Reading the interface of a minibinder against a 4VR protein

The target is a 4-vinyl reductase (4VR) domain-containing protein from an unclassified Candidatus Bathyarchaeota archaeon.

Target sequence: MGYVMVEDKLFTKPSSFAHEESRLVMSIATFTDFKKVLEKVFDTGATVILYEAGVGCGRLAYRRIAGHISGKEEILEAFMNLKSEENWGKMTFKLNLEYGKGYVIVKDSFESRFYGFSSTPTCHYIRGYLTGFLSEFFGRKVEVKEIRCVSMGHKNCIFEVE

The binder is a minibinder of 76 residues, starting as: NDYDEKIEFLQKKLAKLIKVEAKLEKKLAAARASGGASEGYISFLEKVIEQTRTDIKGARAMIARLKAERAEEEAQ

The two are predicted to dock like this:
């Protein structure tokens, strides 16, 4: 596919989108190994580290997308499509956009698919990522809790947004 | 059997989590007593302790659930 219009001759990738197109490919198994080693070294500290890293990354991801897309629904759609393309999982947003509350359903979450059995939810990085992204999106701090997780035996991972 | 393996795994994890919480409480107390510990380090320890307590509650709840399911299955 080349350029599609006269405007396309003017299309240059913004520097933030250049980052989005330059991608590292890592298997889900390798990420799971990384997470398990982090847990071996830091025990419960790994959970906090993964969550906080997610918050920072999610905040920056919002800013990159919103720099090129206006419109609240378009921003959510772009985010959802990007994460599906990156094999993070298929996200469905069930949010009240006025109050900033609701749910995010993630099918085939990369963070829990190969993690194994757990007594608590395991998608700490995604939880943080959603927290950072949605806090920027709504212009206030939101809280995100994973209330169902594949690692606990549920069909999908479900995140509650408040 | 499958229940027995999961329960044993979680009981070992629970015992470890309890030890981890105790160690973190000592680290937090030492950091607060020290004039050199950063606010970031103290905040990190506080968050890890909170998460550890949550994980302990989760492990206990899952152990109780698995024991109940095992007992119900044995009654059939």
């Amino acid at each position: 596919m080349g350029y599609v219009m006269v405007e396309d001759k003017l299309f240059t990738k913004p520097s933030s989108f250049a980052h989005e197109e330059s991608r590292l490919v890592m298997s889900i198994a390798t990420f799971t190994d990384f997470k398990k080693v982090l847990e071996k070294v830091f025990d419960t500290g790994a959970t906090v580290i993964l969550y906080e890293a997610g918050v920072g990354c999610g905040r920056l991801a919002y800013r990159r997308i919103a720099g090129h897309i206006s419109g609240k629904e378009e921003i959510l759609e772009a985010f959802m499509n990007l994460k599906s393309e990156e094999n993070w999982g298929k996200m469905t947003f069930k949010l009240n956009l006025e109050y900033g509350k609701g749910y995010v359903i993630v099918k085939d979450s990369f963070e829990s698919r190969f993690y194994g059995f757990s007594s608590t939810p395991t998608c700490h990085y995604i939880r943080g990522y959603l927290t950072g992204f949605l806090s920027e999106f709504f212009g206030r701090k939101v809280e995100v809790k994973e209330i169902r997780c594949v690692s606990m035996g549920h069909k999908n991972c479900i995140f509650e947004v408040e | 059997n499958d229940y027995d393996e999961k329960i044993e795994f979680l009981q070992k994890k629970l015992a470890k989590l309890i030890k981890v919480e105790a160690k973190l409480e000592k680290k937090l107390a030492a950091a607060r007593a020290s004039g050199g510990a950063s606010e970031g380090y103290i905040s990190f320890l506080e968050k890890v302790i909170e998460q550890t307590r949550t994980d302990i509650k989760g492990a206990r709840a899952m152990i109780a659930r698995l024991k109940a399911e095992r007992a119900e299955e044995e009654a059939q």

The target's site includes the helical residues F42, T44, G45, T47, V48, I49, E52, R127 and M152, along with D43 and the stretch from F117 to T120 in loops. Structures here are computed, and every verdict on binding comes from prediction rather than measurement.

At the start, the binder's first helix sets K6 and L10 against target F117, and K16 and V20 against target D43. On its second helix, F44, K47, V48, Q51 and T52 meet the target between T44 and E52, while binder M62 reaches the F117 loop. Each mutant is compared with the reference, the best design up to that point.

What does T52I do in the binder's second helix?

Prediction: The modelled interface deteriorates sharply. Binder T52 rests against target T44 and hydrogen bonds to it, whereas the mutant cannot be placed reliably. Isoleucine keeps the branched shape but adds bulk and lacks the hydroxyl, so the small polar side chain probably matters.

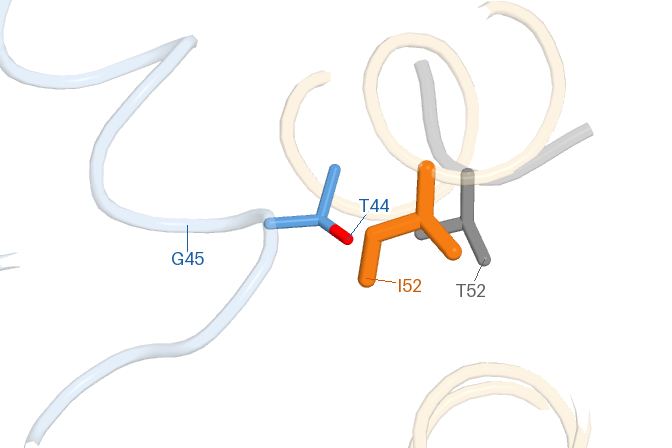
T52I laid onto the reference pose near target T44 and G45, with the old side chain gray, the new one orange and target residues blue. Each close-up shows one of several predicted models, with close polar atoms joined by dashes; only those that persist from model to model count as bonds in the text.

How does the second-helix swap A59G fare?

Prediction: This mutant is predicted to bind worse. Binder A59 only grazes target S119, and glycine is similarly marginal beside S119 and T120. The contacts explain little, though glycine's flexibility may weaken the helix.

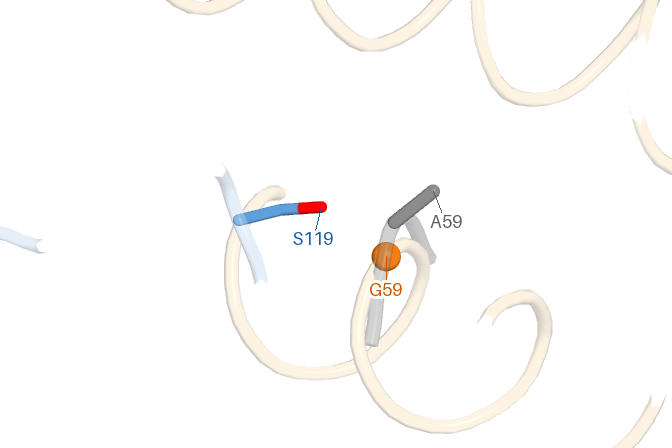
A59G beside target S119.

What follows from M62S, further along that helix?

Prediction: Much worse binding is expected. Binder M62 lies against target F117, S119 and M152, and with serine no dependable pose emerges. A short polar side chain presumably cannot fill the space that the long, nonpolar methionine occupies.

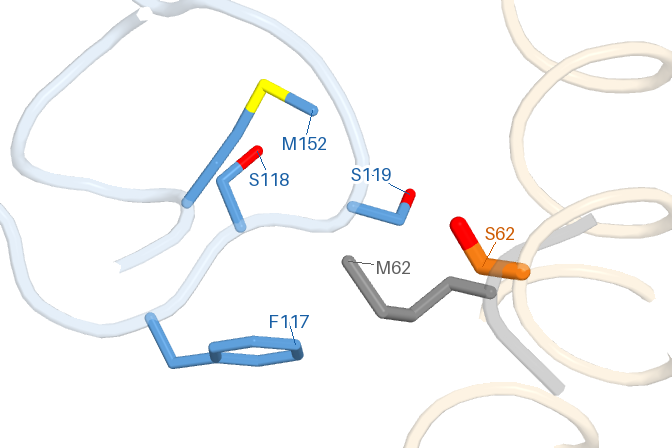
M62S with target F117, S118, S119 and M152.

What happens with a lysine at binder position 59, A59K?

Prediction: The modelled interface deteriorates greatly. Alanine's faint contact with target S119 gives way to an uncertain placement of the binder. A long, charged side chain may be hard to accommodate so near the loop.

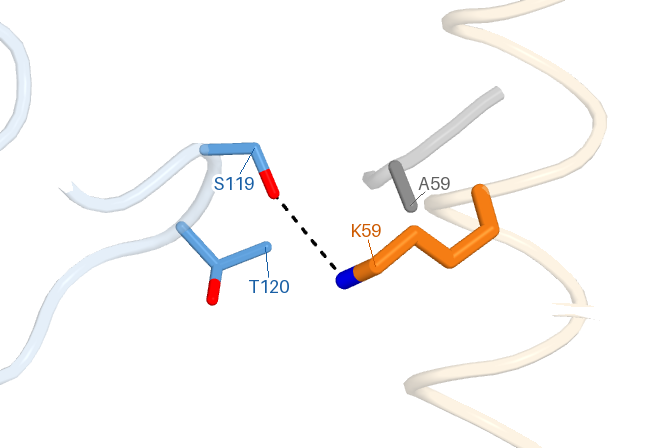
A59K with target S119 and T120.

How does the second helix respond to K47G?

Prediction: The mutant is predicted to bind far worse. Binder K47 leans on target V48 and forms a salt bridge with target E52. Glycine can do neither, and no trustworthy pose results. Lost packing, lost charge and a looser helix could all contribute.

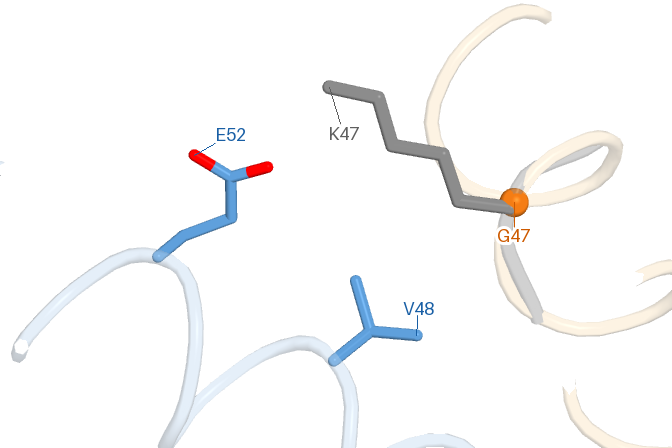
K47G with target V48 and E52.

What about leucine at binder position 59, A59L?

Prediction: Computed binding is far worse. Where alanine just reaches target S119, leucine leaves the binding arrangement unresolved. Taken with glycine and lysine, this suggests a position suited to a residue both small and helix-friendly.

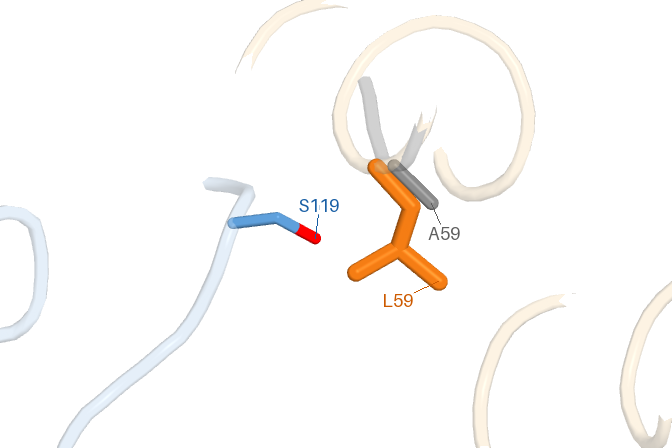
A59L laid onto the reference pose beside target S119.

In the binder's first helix, what does L17F do?

Prediction: The modelled interface deteriorates. Both leucine and phenylalanine merely brush target T44, so the contacts do not explain the loss. The ring may fit less well between the binder's own helices.

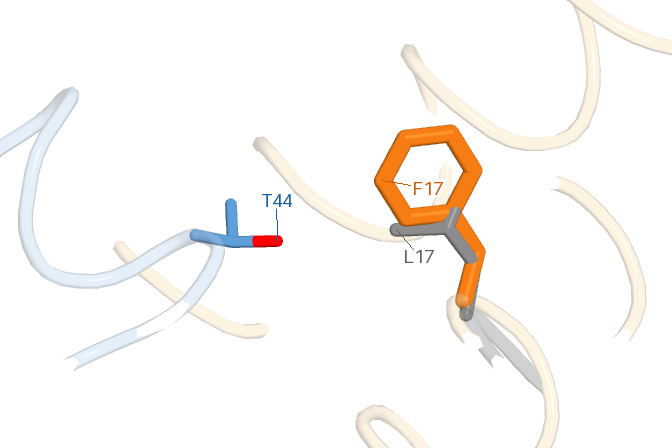
L17F near target T44.

How does F9L, earlier in that helix, compare?

Prediction: It is predicted to bind worse. Either residue makes only slight contact with target F117, but other contacts change. Binder K6 and L10 lose their packing on F117, and binder M62 loses target S119, while binder K13 gains a hydrogen bond to target T120. The ring may help seat this end of the binder against the loop.

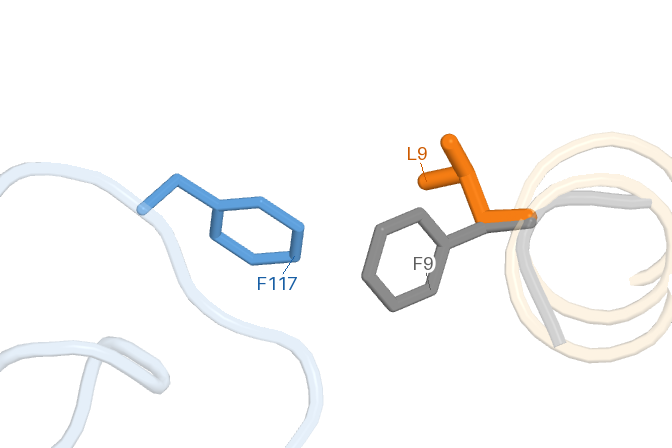
F9L near target F117, with the old binder laid onto the new pose.

What is the effect of T54I in the second helix?

Prediction: The modelled interface improves, and this mutant becomes the reference. Binder residue 54 hardly reaches target T120 before or after, so direct contacts offer no explanation. Isoleucine favors helices more than threonine does and might steady the binder.

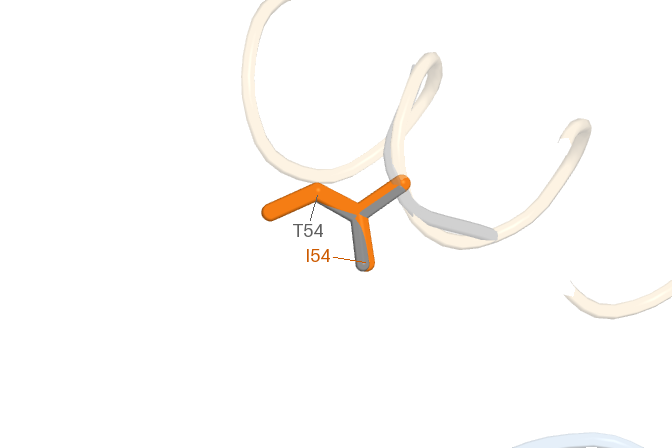
T54I, with no target residue close enough to be drawn.

With I54 in place, what does the binder swap V48A do?

Prediction: Better binding is predicted, and the swap is carried forward. In the second helix, valine contacts target T44, G45 and V48. Alanine instead has a backbone hydrogen bond to target T44, and binder F44 gains packing against target G45. The smaller side chain seems to let the helices approach more closely.

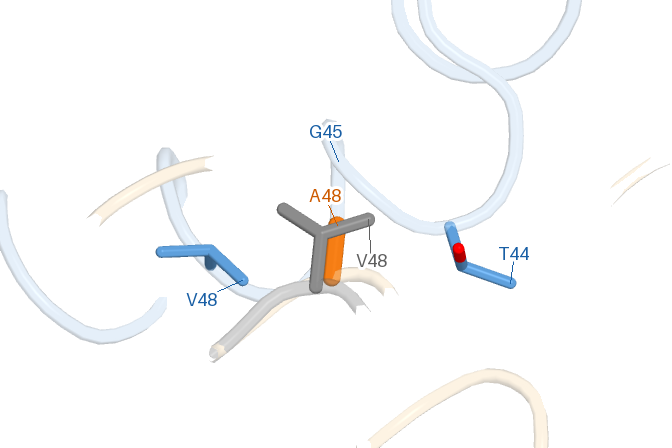
Binder V48A with target T44, G45 and V48.

What comes of adding L24F in the first helix?

Prediction: The modelled interface improves, making this the new reference. Binder L24 only skims target T44, whereas phenylalanine lies against target D43. The ring's greater reach plausibly outweighs the accompanying loss of packing between binder Q51 and target T44.

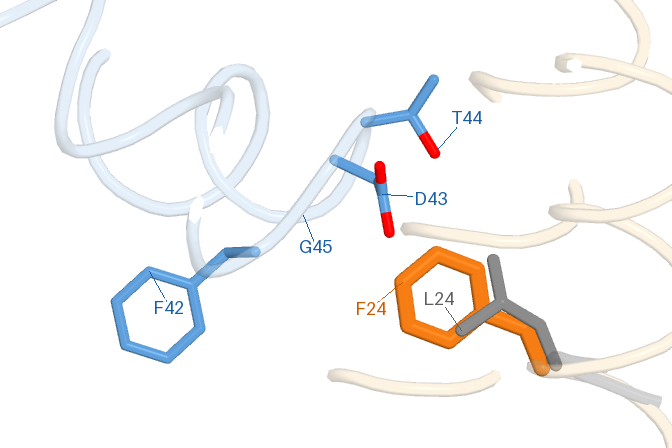
L24F with target F42, D43, T44 and G45.

How does A48W fare in the second helix?

Prediction: This mutant is predicted to bind much worse. In place of alanine's backbone hydrogen bond, tryptophan contacts target F42, T44 and G45, hydrogen bonding to T44 and the backbone of F42. However, binder K23 loses its salt bridge to target D43, and binder F44 loses target G45. The bulky ring may wedge the partners apart despite its own contacts, consistent with alanine outperforming valine.

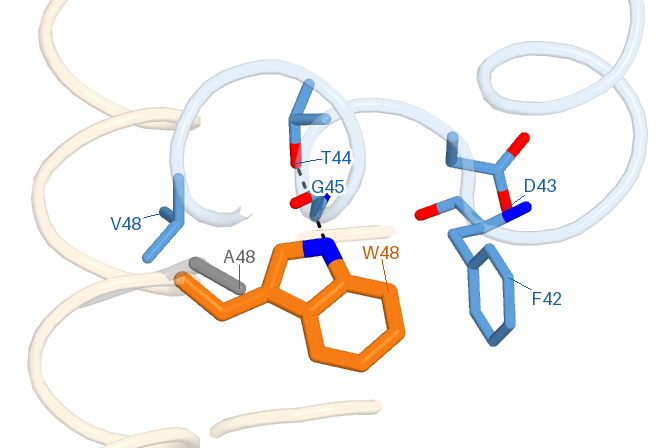
A48W with target F42, D43, T44, G45 and V48.

What does histidine do at binder position 52, in T52H?

Prediction: The modelled interface deteriorates severely. Threonine's hydrogen bond and snug fit with target T44 give way to a complex with no reliable pose. Histidine can hydrogen bond and isoleucine is branched, yet neither substitutes, suggesting that threonine's size and hydroxyl matter together.

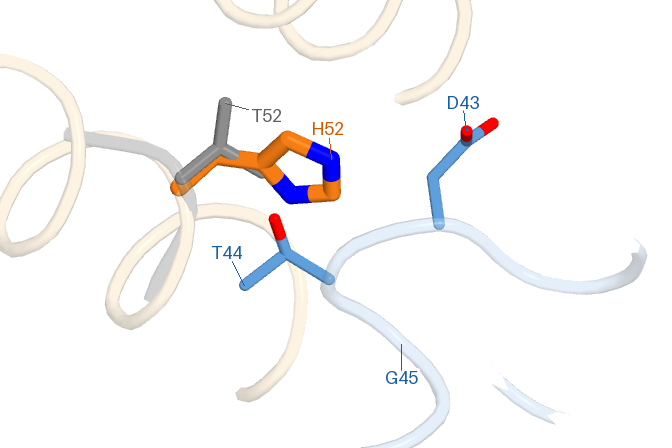
T52H with target D43, T44 and G45.

Back in the first helix, what follows from F9V?

Prediction: Worse binding is expected. In this reference binder F9 sits against target F117, while valine keeps no lasting target contact. Binder K6 also loses F117, and binder L10 loses target S119. As with leucine, a smaller aliphatic residue appears unable to support this patch.

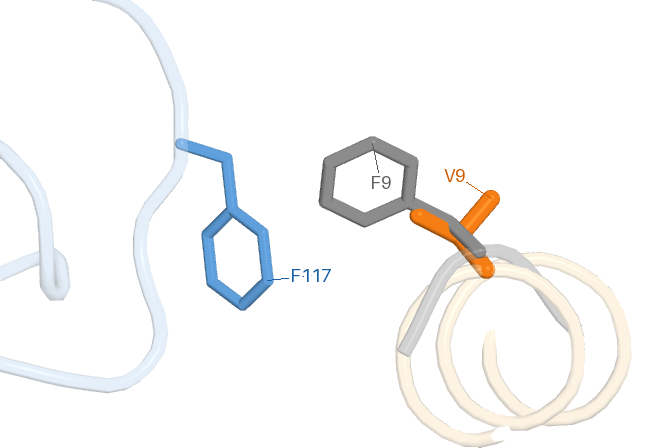
F9V near target F117.

What does an added hydroxyl do in F24Y?

Prediction: Modelled binding is essentially unchanged, and the reference keeps F24. Packing against target D43 is exchanged for a hydrogen bond to the backbone of target F42. The two interactions may be of similar worth.

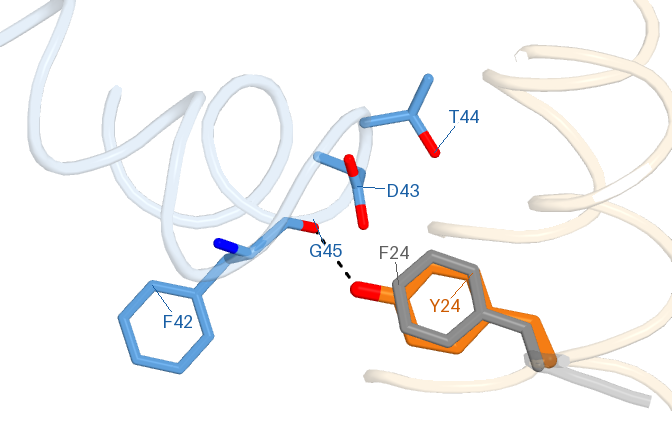
F24Y with target F42, D43, T44 and G45.

How does G58S affect the second helix's interface?

Prediction: The modelled interface deteriorates. Glycine and serine both sit at the fringe of target S119 and T120, so the contacts leave the cause open. There may be little room for a side chain here.

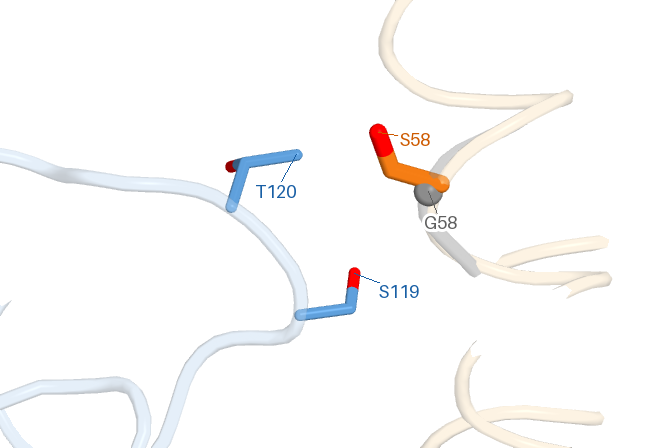
G58S with target S119 and T120.

The best design overall carries L24F, V48A and T54I. It is predicted to bind far better than the starting design, and its interface is modelled with confidence.

Final sequence: NDYDEKIEFLQKKLAKLIKVEAKFEKKLAAARASGGASEGYISFLEKAIEQTRIDIKGARAMIARLKAERAEEEAQ

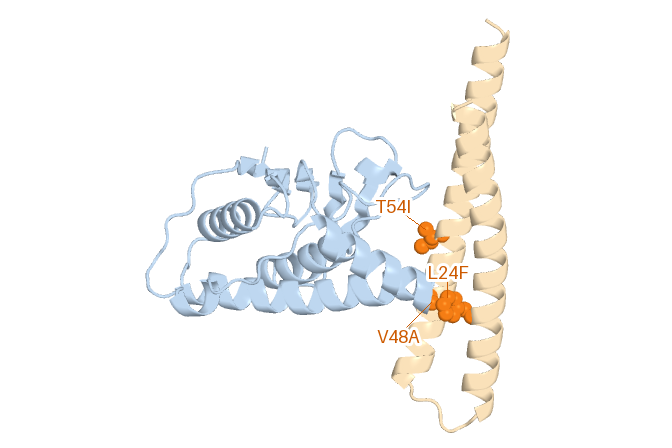
The final complex, with the target pale blue, the binder pale orange and the side chains from L24F, V48A and T54I as orange spheres.

The predictions favor a binder that holds two patches. Along the target's D43 to E52 stretch, they favor a small alanine at binder position 48 and a hydrogen-bonding threonine at 52, both facing target T44. Nearby, binder F44 supplies nonpolar packing and K47 pairs with target E52. An aromatic ring at binder position 24, phenylalanine or tyrosine, suits the edge by target F42 and D43, where binder K16 and K23 form salt bridges to D43.

At the target's F117 loop, the predictions favor phenylalanine at binder position 9 and a long, nonpolar methionine at 62, alongside K6 and L10. With little direct contact, binder L17, I54, G58 and A59 are each preferred to the alternatives tried. The changes to avoid are added bulk at 48 or 59, glycine at 47 or 59, larger replacements for T52, and smaller side chains at 9 or 62.